The target is the bacterial plasmid stabilization protein ParE.

Target sequence: MTDYVLTSAAEADLRGTILYTRLQWGDEQLRRYIDTLEHALVDVARGLGTCRPMESIAPDLRMVRCEHHFVFCLPRPDAPALIIANFP

Starting nanobody, numbered sequentially along the chain: QVQLQESGGGLVQAGGSLRLSCAASGNISSIHVTGWYRQAPGKEREFVASIFSNGFTFYADSVKGRFTISRDNAKNTVYLQMNSLKPEDTAVYYCAVITFYYYDDDDYEEYWGQGTQVTVSS

In silico complex, binder last:
């Protein structure tokens, strides 16, 4: 079972970050960022770590910081968690 | 640092439509989420709809299919189009924005409008 899936909007957010990181810092830093991000997304999807509830924005919404970004996730009981935004 | 101006409320008959506007000014480049909330007399404030800066939207179950949240970036304005209004939609509607920014303490800030009255007569 996949822990999470990204919305089209979140994919666009991530694509921009990937391109910027690769251009500014190279492939090694991009790999580190992606590894860190993957672990953070899995943790958010499972409700672990430093995940914060964001009920004022939407029911059941959660947020975590990862590498100076804010990641927003909607856990779902019978489906992979939905990653809806990744803001710098 | 963000000021909000709500407008578009009023009196409308059941089945009618209204469009609320939330115009933002000040440090608007930091706004990540804009939401609409409502409070009827004697009740707690409840979530209605929200829109993220990347375009993703949420709706309360009670308004899905009837209300639409949208954003006009050129005007720094978020709209709530309310169709098929019912008397139970009568409330003061508030706009709020949420700004996430990096501090030593990882805080975010909320900024609220003054509210606009929506009254739906049967």
């Amino acid at each position: 079972m996949t822990d999470y899936v990204l919305t089209s909007a979140a994919e666009a957010d991530l694509r921009g970050t990937i391109l910027y990181t690769r251009l500014q810092w190279g492939d090694e830093q991009l790999r580190r960022y992606i590894d860190t991000l993957e672990h953070a997304l899995v943790d958010v999807a499972r409700g672990l770590g430093t995940c914060r509830p964001m009920e004022s924005i939407a029911p059941d919404l959660r947020m975590v910081r990862c590498e100076h970004h804010f990641v927003f996730c909607l856990p779902r009981p019978d489906a992979p968690a939905l990653i809806i935004a990744n803001f710098p | 640092q963000v000021q909000l101006q709500e407008s578009g409320g009023g009196l409308v008959q059941a089945g009618g439509s209204l469009r609320l506007s939330c115009a933002a000014s000040g440090n608007i480049s930091s706004i990540h989420v804009t939401g609409w909330y409502r409070q009827a007399p004697g009740k707690e404030r409840e979530f209605v709809a929200s829109i993220f800066s990347n375009g993703f939207t949420f709706y309360a179950d009670s308004v899905k299919g009837r209300f639409t949240i949208s954003r006009d970036n050129a005007k720094n304005t978020v709209y709530l189009q309310m169709n098929s209004l019912k008397p139970e939609d009568t409330a003061v509607y508030y706009c709020a924005v949420i700004t996430f920014y990096y501090y030593d303490d990882d805080d975010y800030e909320e900024y609220w409008g003054q509210g606009t009255q929506v009254t739906v007569s049967s």

Everything said here about structure and binding comes from computational prediction, not measurement.

## Mutant 1

Phe100→Ser + Tyr108→Lys alters the binder's CDR3, where Phe100 packs against target Met54, Ile57, Met63, Phe70 and Phe72, and Tyr108 against target Arg52 and Met54. Predicted affinity decreases sharply. Neither new residue keeps a steady contact. Uncovering this largely hydrophobic patch is the likely cost, though the two effects cannot be separated.

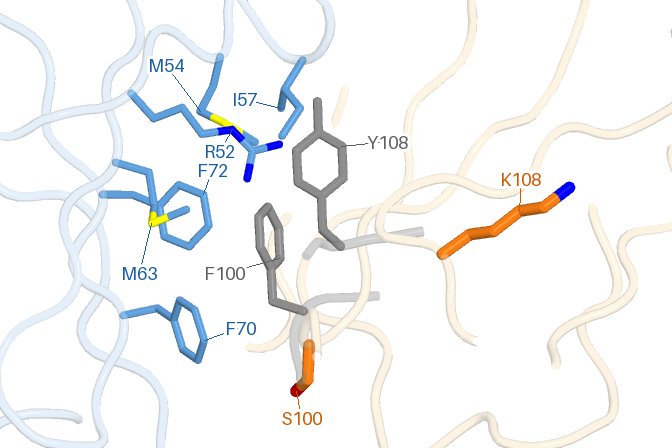
Phe100→Ser + Tyr108→Lys near target Arg52, Met54, Phe70 and Phe72, with old side chains gray, new ones orange and target residues blue. Each close-up shows one of several predicted models, with close polar atoms joined by dashes; the discussion ignores those that don't recur across predictions.

## Mutant 2

Phe56→Asn + Phe100→Leu removes the same CDR3 ring and a CDR2 ring lying on target Thr7 and Ile84. Predicted affinity decreases. Asn56 hydrogen-bonds to both of those residues, while Leu100 touches target Phe70, Phe72 and Phe87 but misses Met54, Ile57 and Met63. The added bonds may not repay the lost packing.

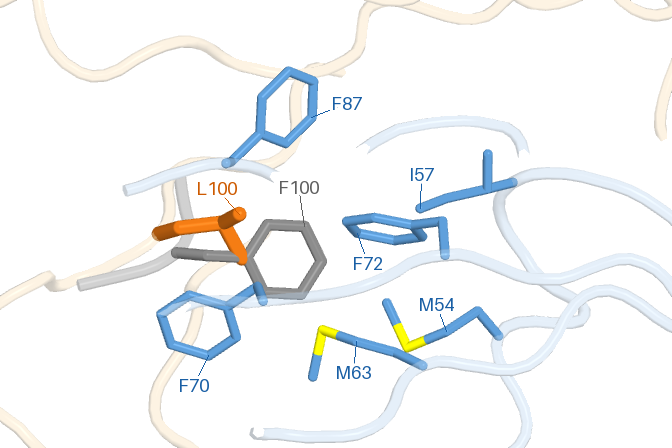
Phe100→Leu among target Met54, Ile57, Phe70, Phe72 and Phe87.

## Mutant 3

Phe58→Tyr adds a hydroxyl to a CDR2 ring resting on target Ala58, Leu61, Leu74 and Ile84. Predicted affinity increases, and this mutant becomes the parent, the design on which further replacements are made. Tyr58 retains Ala58 and Leu74 and hydrogen-bonds to the backbone of target Pro59. A polar tip probably suits this edge of the hydrophobic surface, although neighboring contacts also shift.

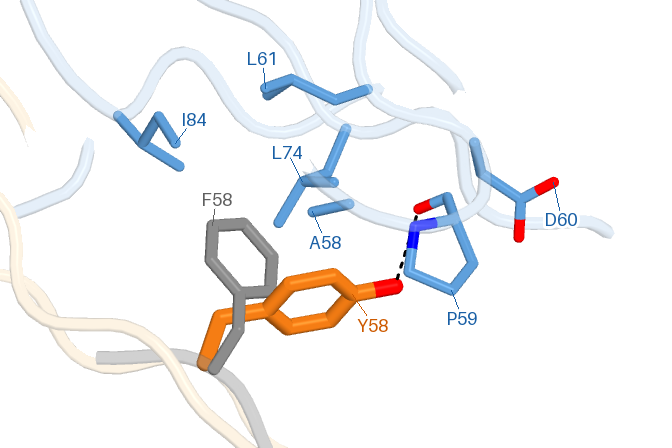
Phe58→Tyr beside target Ala58, Pro59 and Leu74.

## Mutant 4

Tyr102→Asp changes a CDR3 residue that packs on target Arg65, His68, His69 and Phe70 and hydrogen-bonds with Arg65 and His68. The result is a decrease in predicted affinity. Despite the nearby arginine, Asp102 finds no stable partner, suggesting that the ring's breadth matters more than an opposing charge.

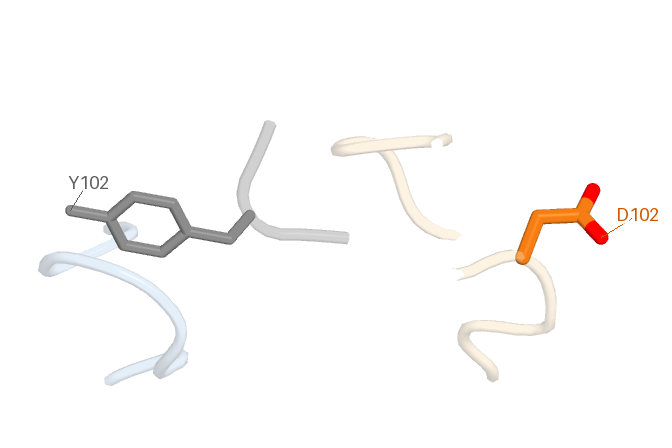
Tyr102→Asp, with the parent laid onto the new pose and no target residue close enough to draw.

## Mutant 5

Phe100→Val shortens the binder side chain spanning target Met54, Ile57, Phe70 and Phe72. Predicted affinity decreases steeply. Val100 reaches only Phe70. This single replacement suggests that hydrophobicity is not enough here without the size to bridge the patch.

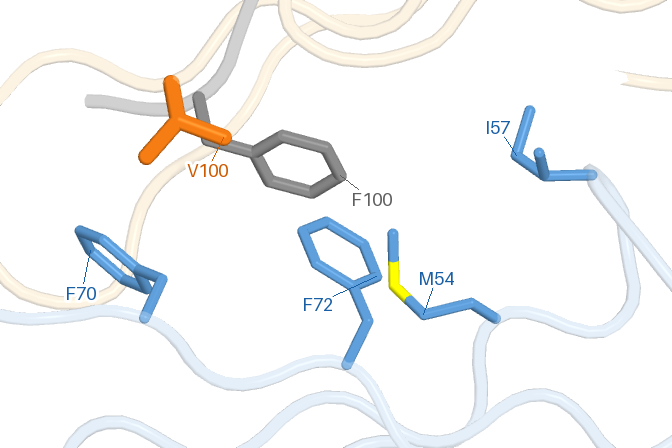
Phe100→Val with target Met54, Ile57, Phe70 and Phe72.

## Mutant 6

Ile31→Ser + Thr99→Gln changes a CDR1 and a CDR3 residue, neither in steady contact with the target. Predicted affinity increases, and both are carried forward. Ser31 packs on target Phe87 and hydrogen-bonds to the Pro88 backbone, and binder Phe100 now reaches Phe87 too. Gln99 makes no lasting contact, so the serine is the more visible explanation, but neither is tested alone.

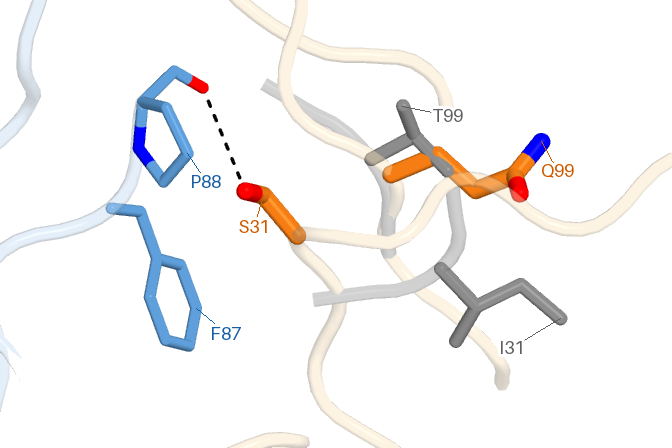
Ile31→Ser + Thr99→Gln near target Phe87 and Pro88, with the previous parent laid onto the new pose.

## Mutant 7

Ser31→Ile + Phe56→Tyr reverts the serine touching target Phe87 and Pro88 and alters the ring on target Thr7, Leu74 and Ile84. Here predicted affinity decreases. Ile31 packs on target Phe70 and Phe87 without the Pro88 hydrogen bond, and Tyr56 loses Leu74. Either loss could be responsible.

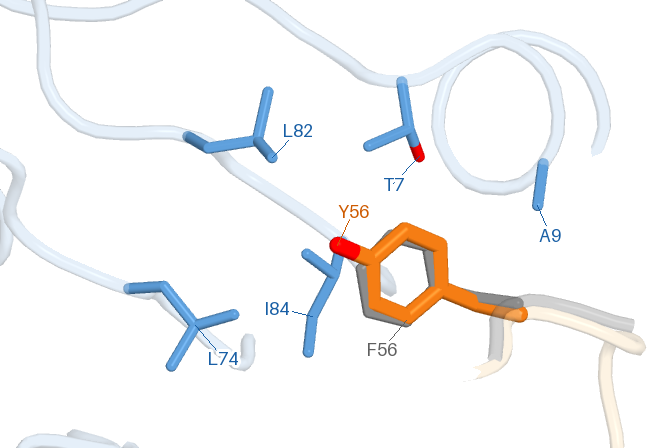
Phe56→Tyr near target Thr7, Leu74 and Ile84.

## Mutant 8

Phe56→Arg puts a charge at the binder position facing target Thr7, Leu74 and Ile84. A large decrease in predicted affinity follows. The complex cannot be modelled reliably, so the new contacts are unknown. A flexible, charged chain is plausibly a poor match for this mostly nonpolar surface.

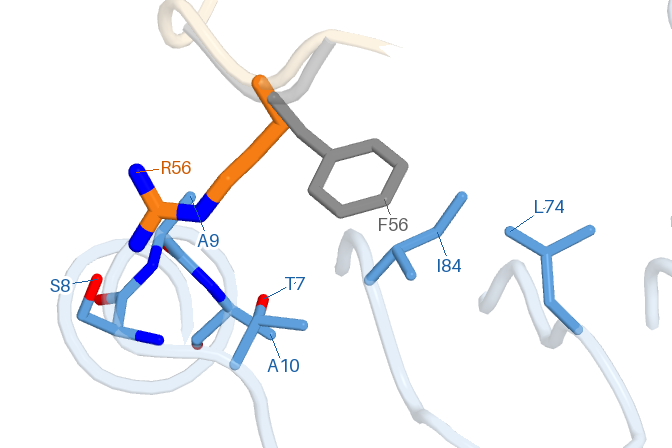
Phe56→Arg laid onto the parent's pose, near target Thr7, Leu74 and Ile84.

## Mutant 9

Ile98→Thr trims a CDR3 residue touching target Ile57. Predicted affinity increases, making this the new parent. Thr98 still touches Ile57, and a backbone hydrogen bond with target Arg65 passes from binder Tyr102 to Tyr103. The loop may settle differently, but the contacts do not clearly explain the gain.

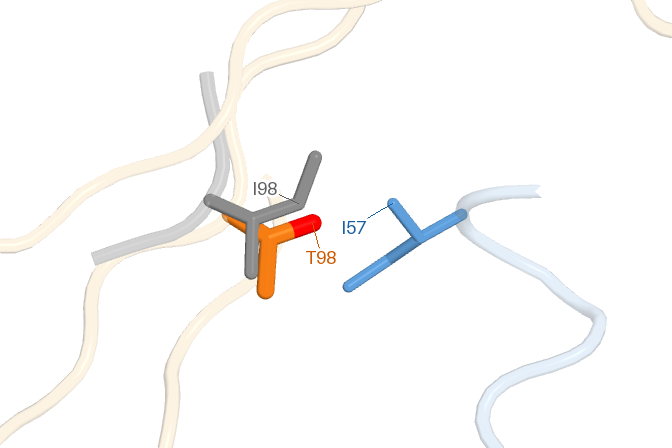
Ile98→Thr against target Ile57.

## Mutant 10

Asp106→Glu lengthens a CDR3 side chain that has no steady target contact in the parent. Predicted affinity is essentially unchanged, and the parent stays. Glu106 also finds no partner. Binder Tyr103 loses its bond to target Arg65, at little apparent cost.

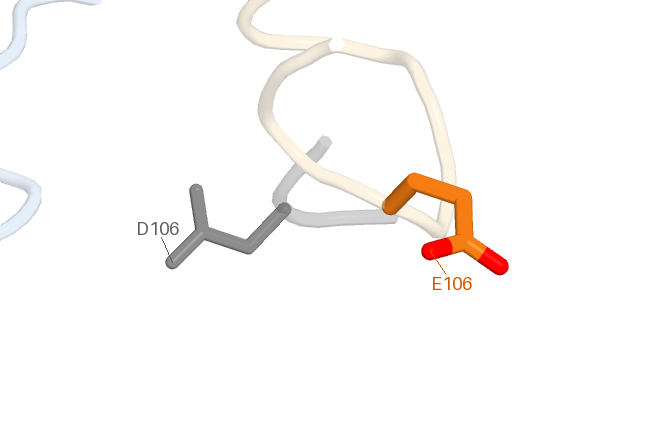
Asp106→Glu, with the parent laid onto the new pose and no target residue within drawing range.

## Mutant 11

Tyr103→Val alters the CDR3 residue whose backbone hydrogen-bonds to target Arg65. Predicted affinity holds level, and the replacement is not kept. Val103 makes the same bond, which likely needs no ring because it uses the main chain.

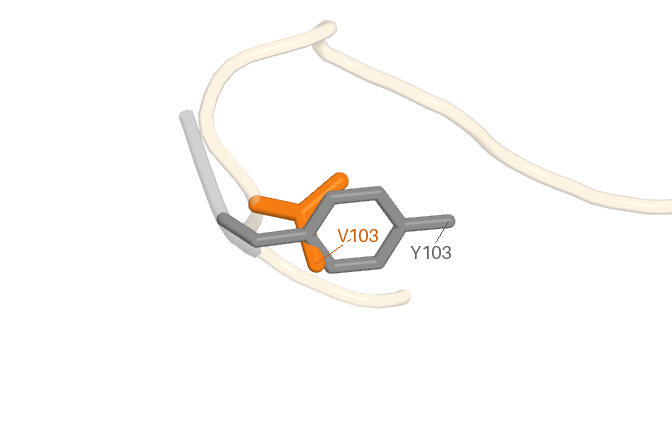
Tyr103→Val, with no target residue near enough to show.

## Mutant 12

Thr98→Ser + Tyr101→Phe changes CDR3 residues that touch target Ile57 and graze target Phe70, respectively. There is no clear change in predicted affinity, so the parent remains. Ser98 keeps Ile57, and Phe101 only brushes target Arg65 and Phe70. These conservative changes seem tolerated, even though binder Tyr103 and Glu110 lose hydrogen bonds to the target.

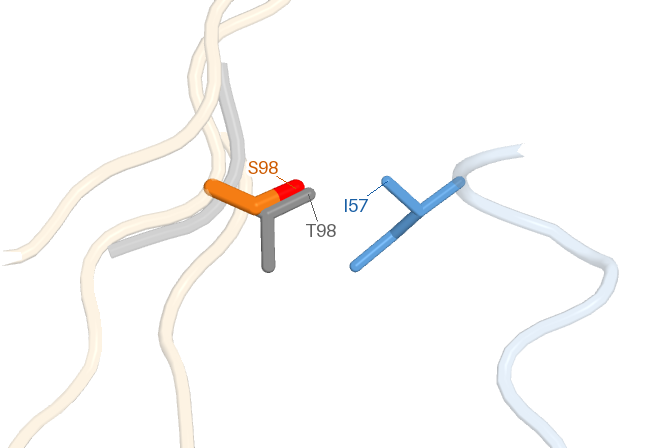
Thr98→Ser next to target Ile57.

## Mutant 13

Phe100→Tyr + Tyr102→Ser alters the CDR3 ring on target Met54, Ile57, Phe70, Phe72 and Phe87, and the one on target Arg65, His68, His69 and Phe70. Predicted affinity decreases. Tyr100 loses Met54 and Ile57, while Ser102 makes backbone hydrogen bonds with Arg65 and His68 but packs only on His68. Reduced packing at either position could account for this.

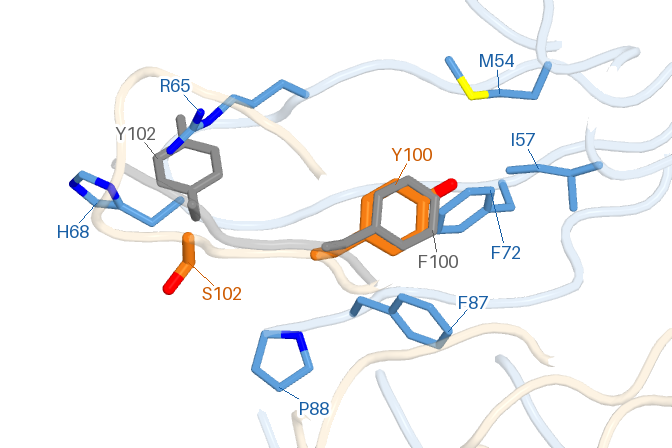
Phe100→Tyr + Tyr102→Ser near target Met54, Ile57, Arg65, His68 and Phe72.

## Mutant 14

Asp107→Glu extends a CDR3 residue that just grazes target Arg65 and Phe70. Predicted affinity stays about the same, and the parent is retained. Glu107 forms salt bridges with target Arg52 and Arg65 and packs on Arg65 and Phe70. The cost of stripping water from these charges may offset their attraction.

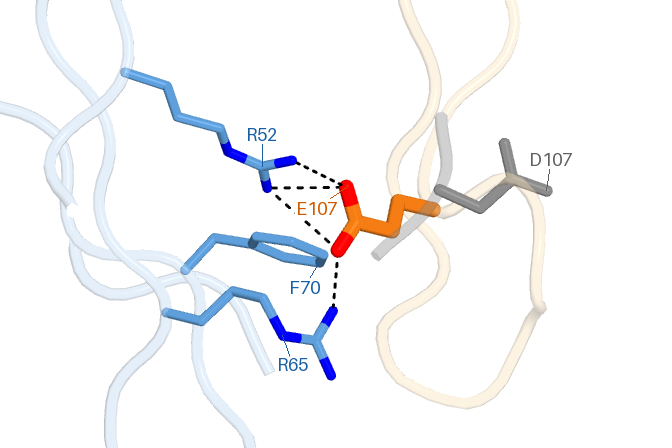
Asp107→Glu with target Arg52, Arg65 and Phe70.

## Mutant 15

Phe52→Arg + Tyr103→Lys replaces a CDR2 ring packed on target Leu61, Phe72, Ile84 and Phe87, and the CDR3 residue bonded to target Arg65. Predicted affinity decreases greatly. No dependable binding arrangement emerges. Since position 103 tolerates valine, a charge in the hydrophobic site around position 52 is the likelier cause, but Lys103 could also repel Arg65.

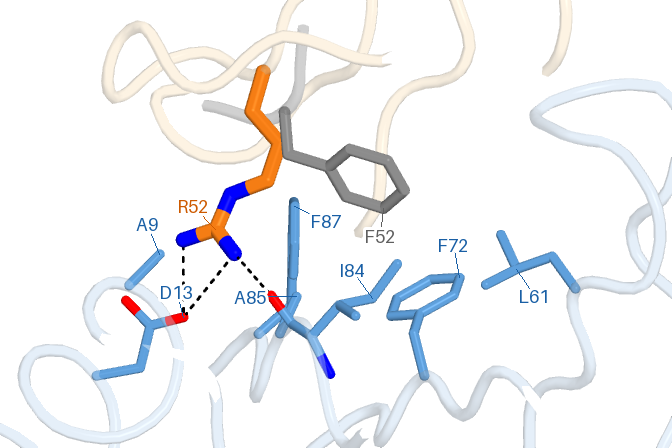
Phe52→Arg near target Leu61, Phe72, Ile84 and Phe87.

## Mutant 16

Asn54→Thr + Tyr102→Asp changes the CDR3 ring on target Arg65, His68, His69 and Phe70, together with a CDR2 asparagine. Asn54 packs on target Ala9, Asp13 and Phe87 and hydrogen-bonds to Asp13 and the Ile84 backbone. The decrease in predicted affinity is large. Thr54 keeps only Phe87, although Asp102 now forms a salt bridge with Arg65 and a hydrogen bond to His68. Tyr102→Asp alone costs less in mutant 4, on an earlier parent, so losing the asparagine's bonds probably adds to the penalty.

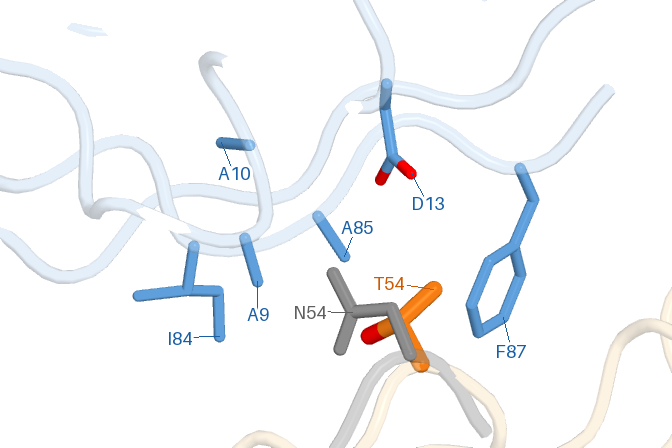
Asn54→Thr near target Ala9, Asp13, Ile84 and Phe87.

## The resulting design

The best design is mutant 9, carrying Ile31→Ser + Phe58→Tyr + Ile98→Thr + Thr99→Gln. Its predicted affinity is far higher than the starting nanobody's, and its interface is modelled with confidence.

Final sequence: QVQLQESGGGLVQAGGSLRLSCAASGNISSSHVTGWYRQAPGKEREFVASIFSNGFTYYADSVKGRFTISRDNAKNTVYLQMNSLKPEDTAVYYCAVTQFYYYDDDDYEEYWGQGTQVTVSS

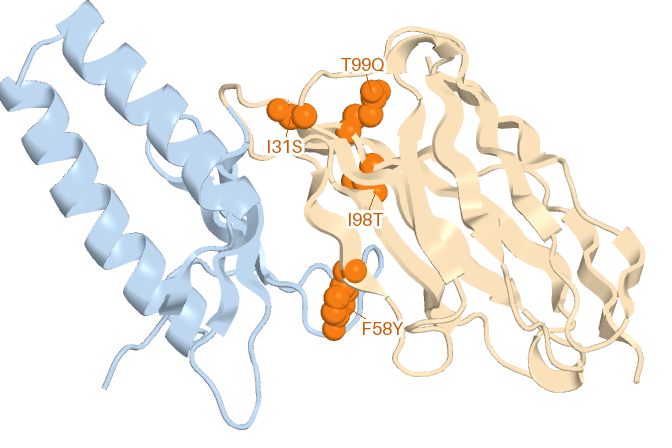
The whole final complex, with the target pale blue, the binder pale orange and side chains that differ from the start as orange spheres.

## What ParE wants from a binder

The predictions favor aromatic coverage of the target's hydrophobic face. Binder Phe100 spans target Met54, Ile57, Phe70, Phe72 and Phe87, while binder Phe52 and Phe56 together cover target Leu61, Phe72, Leu74, Ile84 and Phe87. Binder Tyr102 supplies a broad ring against target Arg65, His68, His69 and Phe70.

Around these, the models favor short polar side chains that can hydrogen-bond: binder Asn54 to target Asp13 and Ile84, and binder Ser31 to target Pro88. Binder position 58 prefers tyrosine to phenylalanine, although its bond to target Pro59 is not seen in the final model. Position 98 does better with threonine than isoleucine, while positions 101, 103, 106 and 107 appear more forgiving.

The predictions argue against shrinking the binder's rings at 100 or 102, placing arginine at 56 and probably 52, or giving up Asn54. They also discourage trading packing for polar contacts, since even new salt bridges bring no predicted gain in these mutants.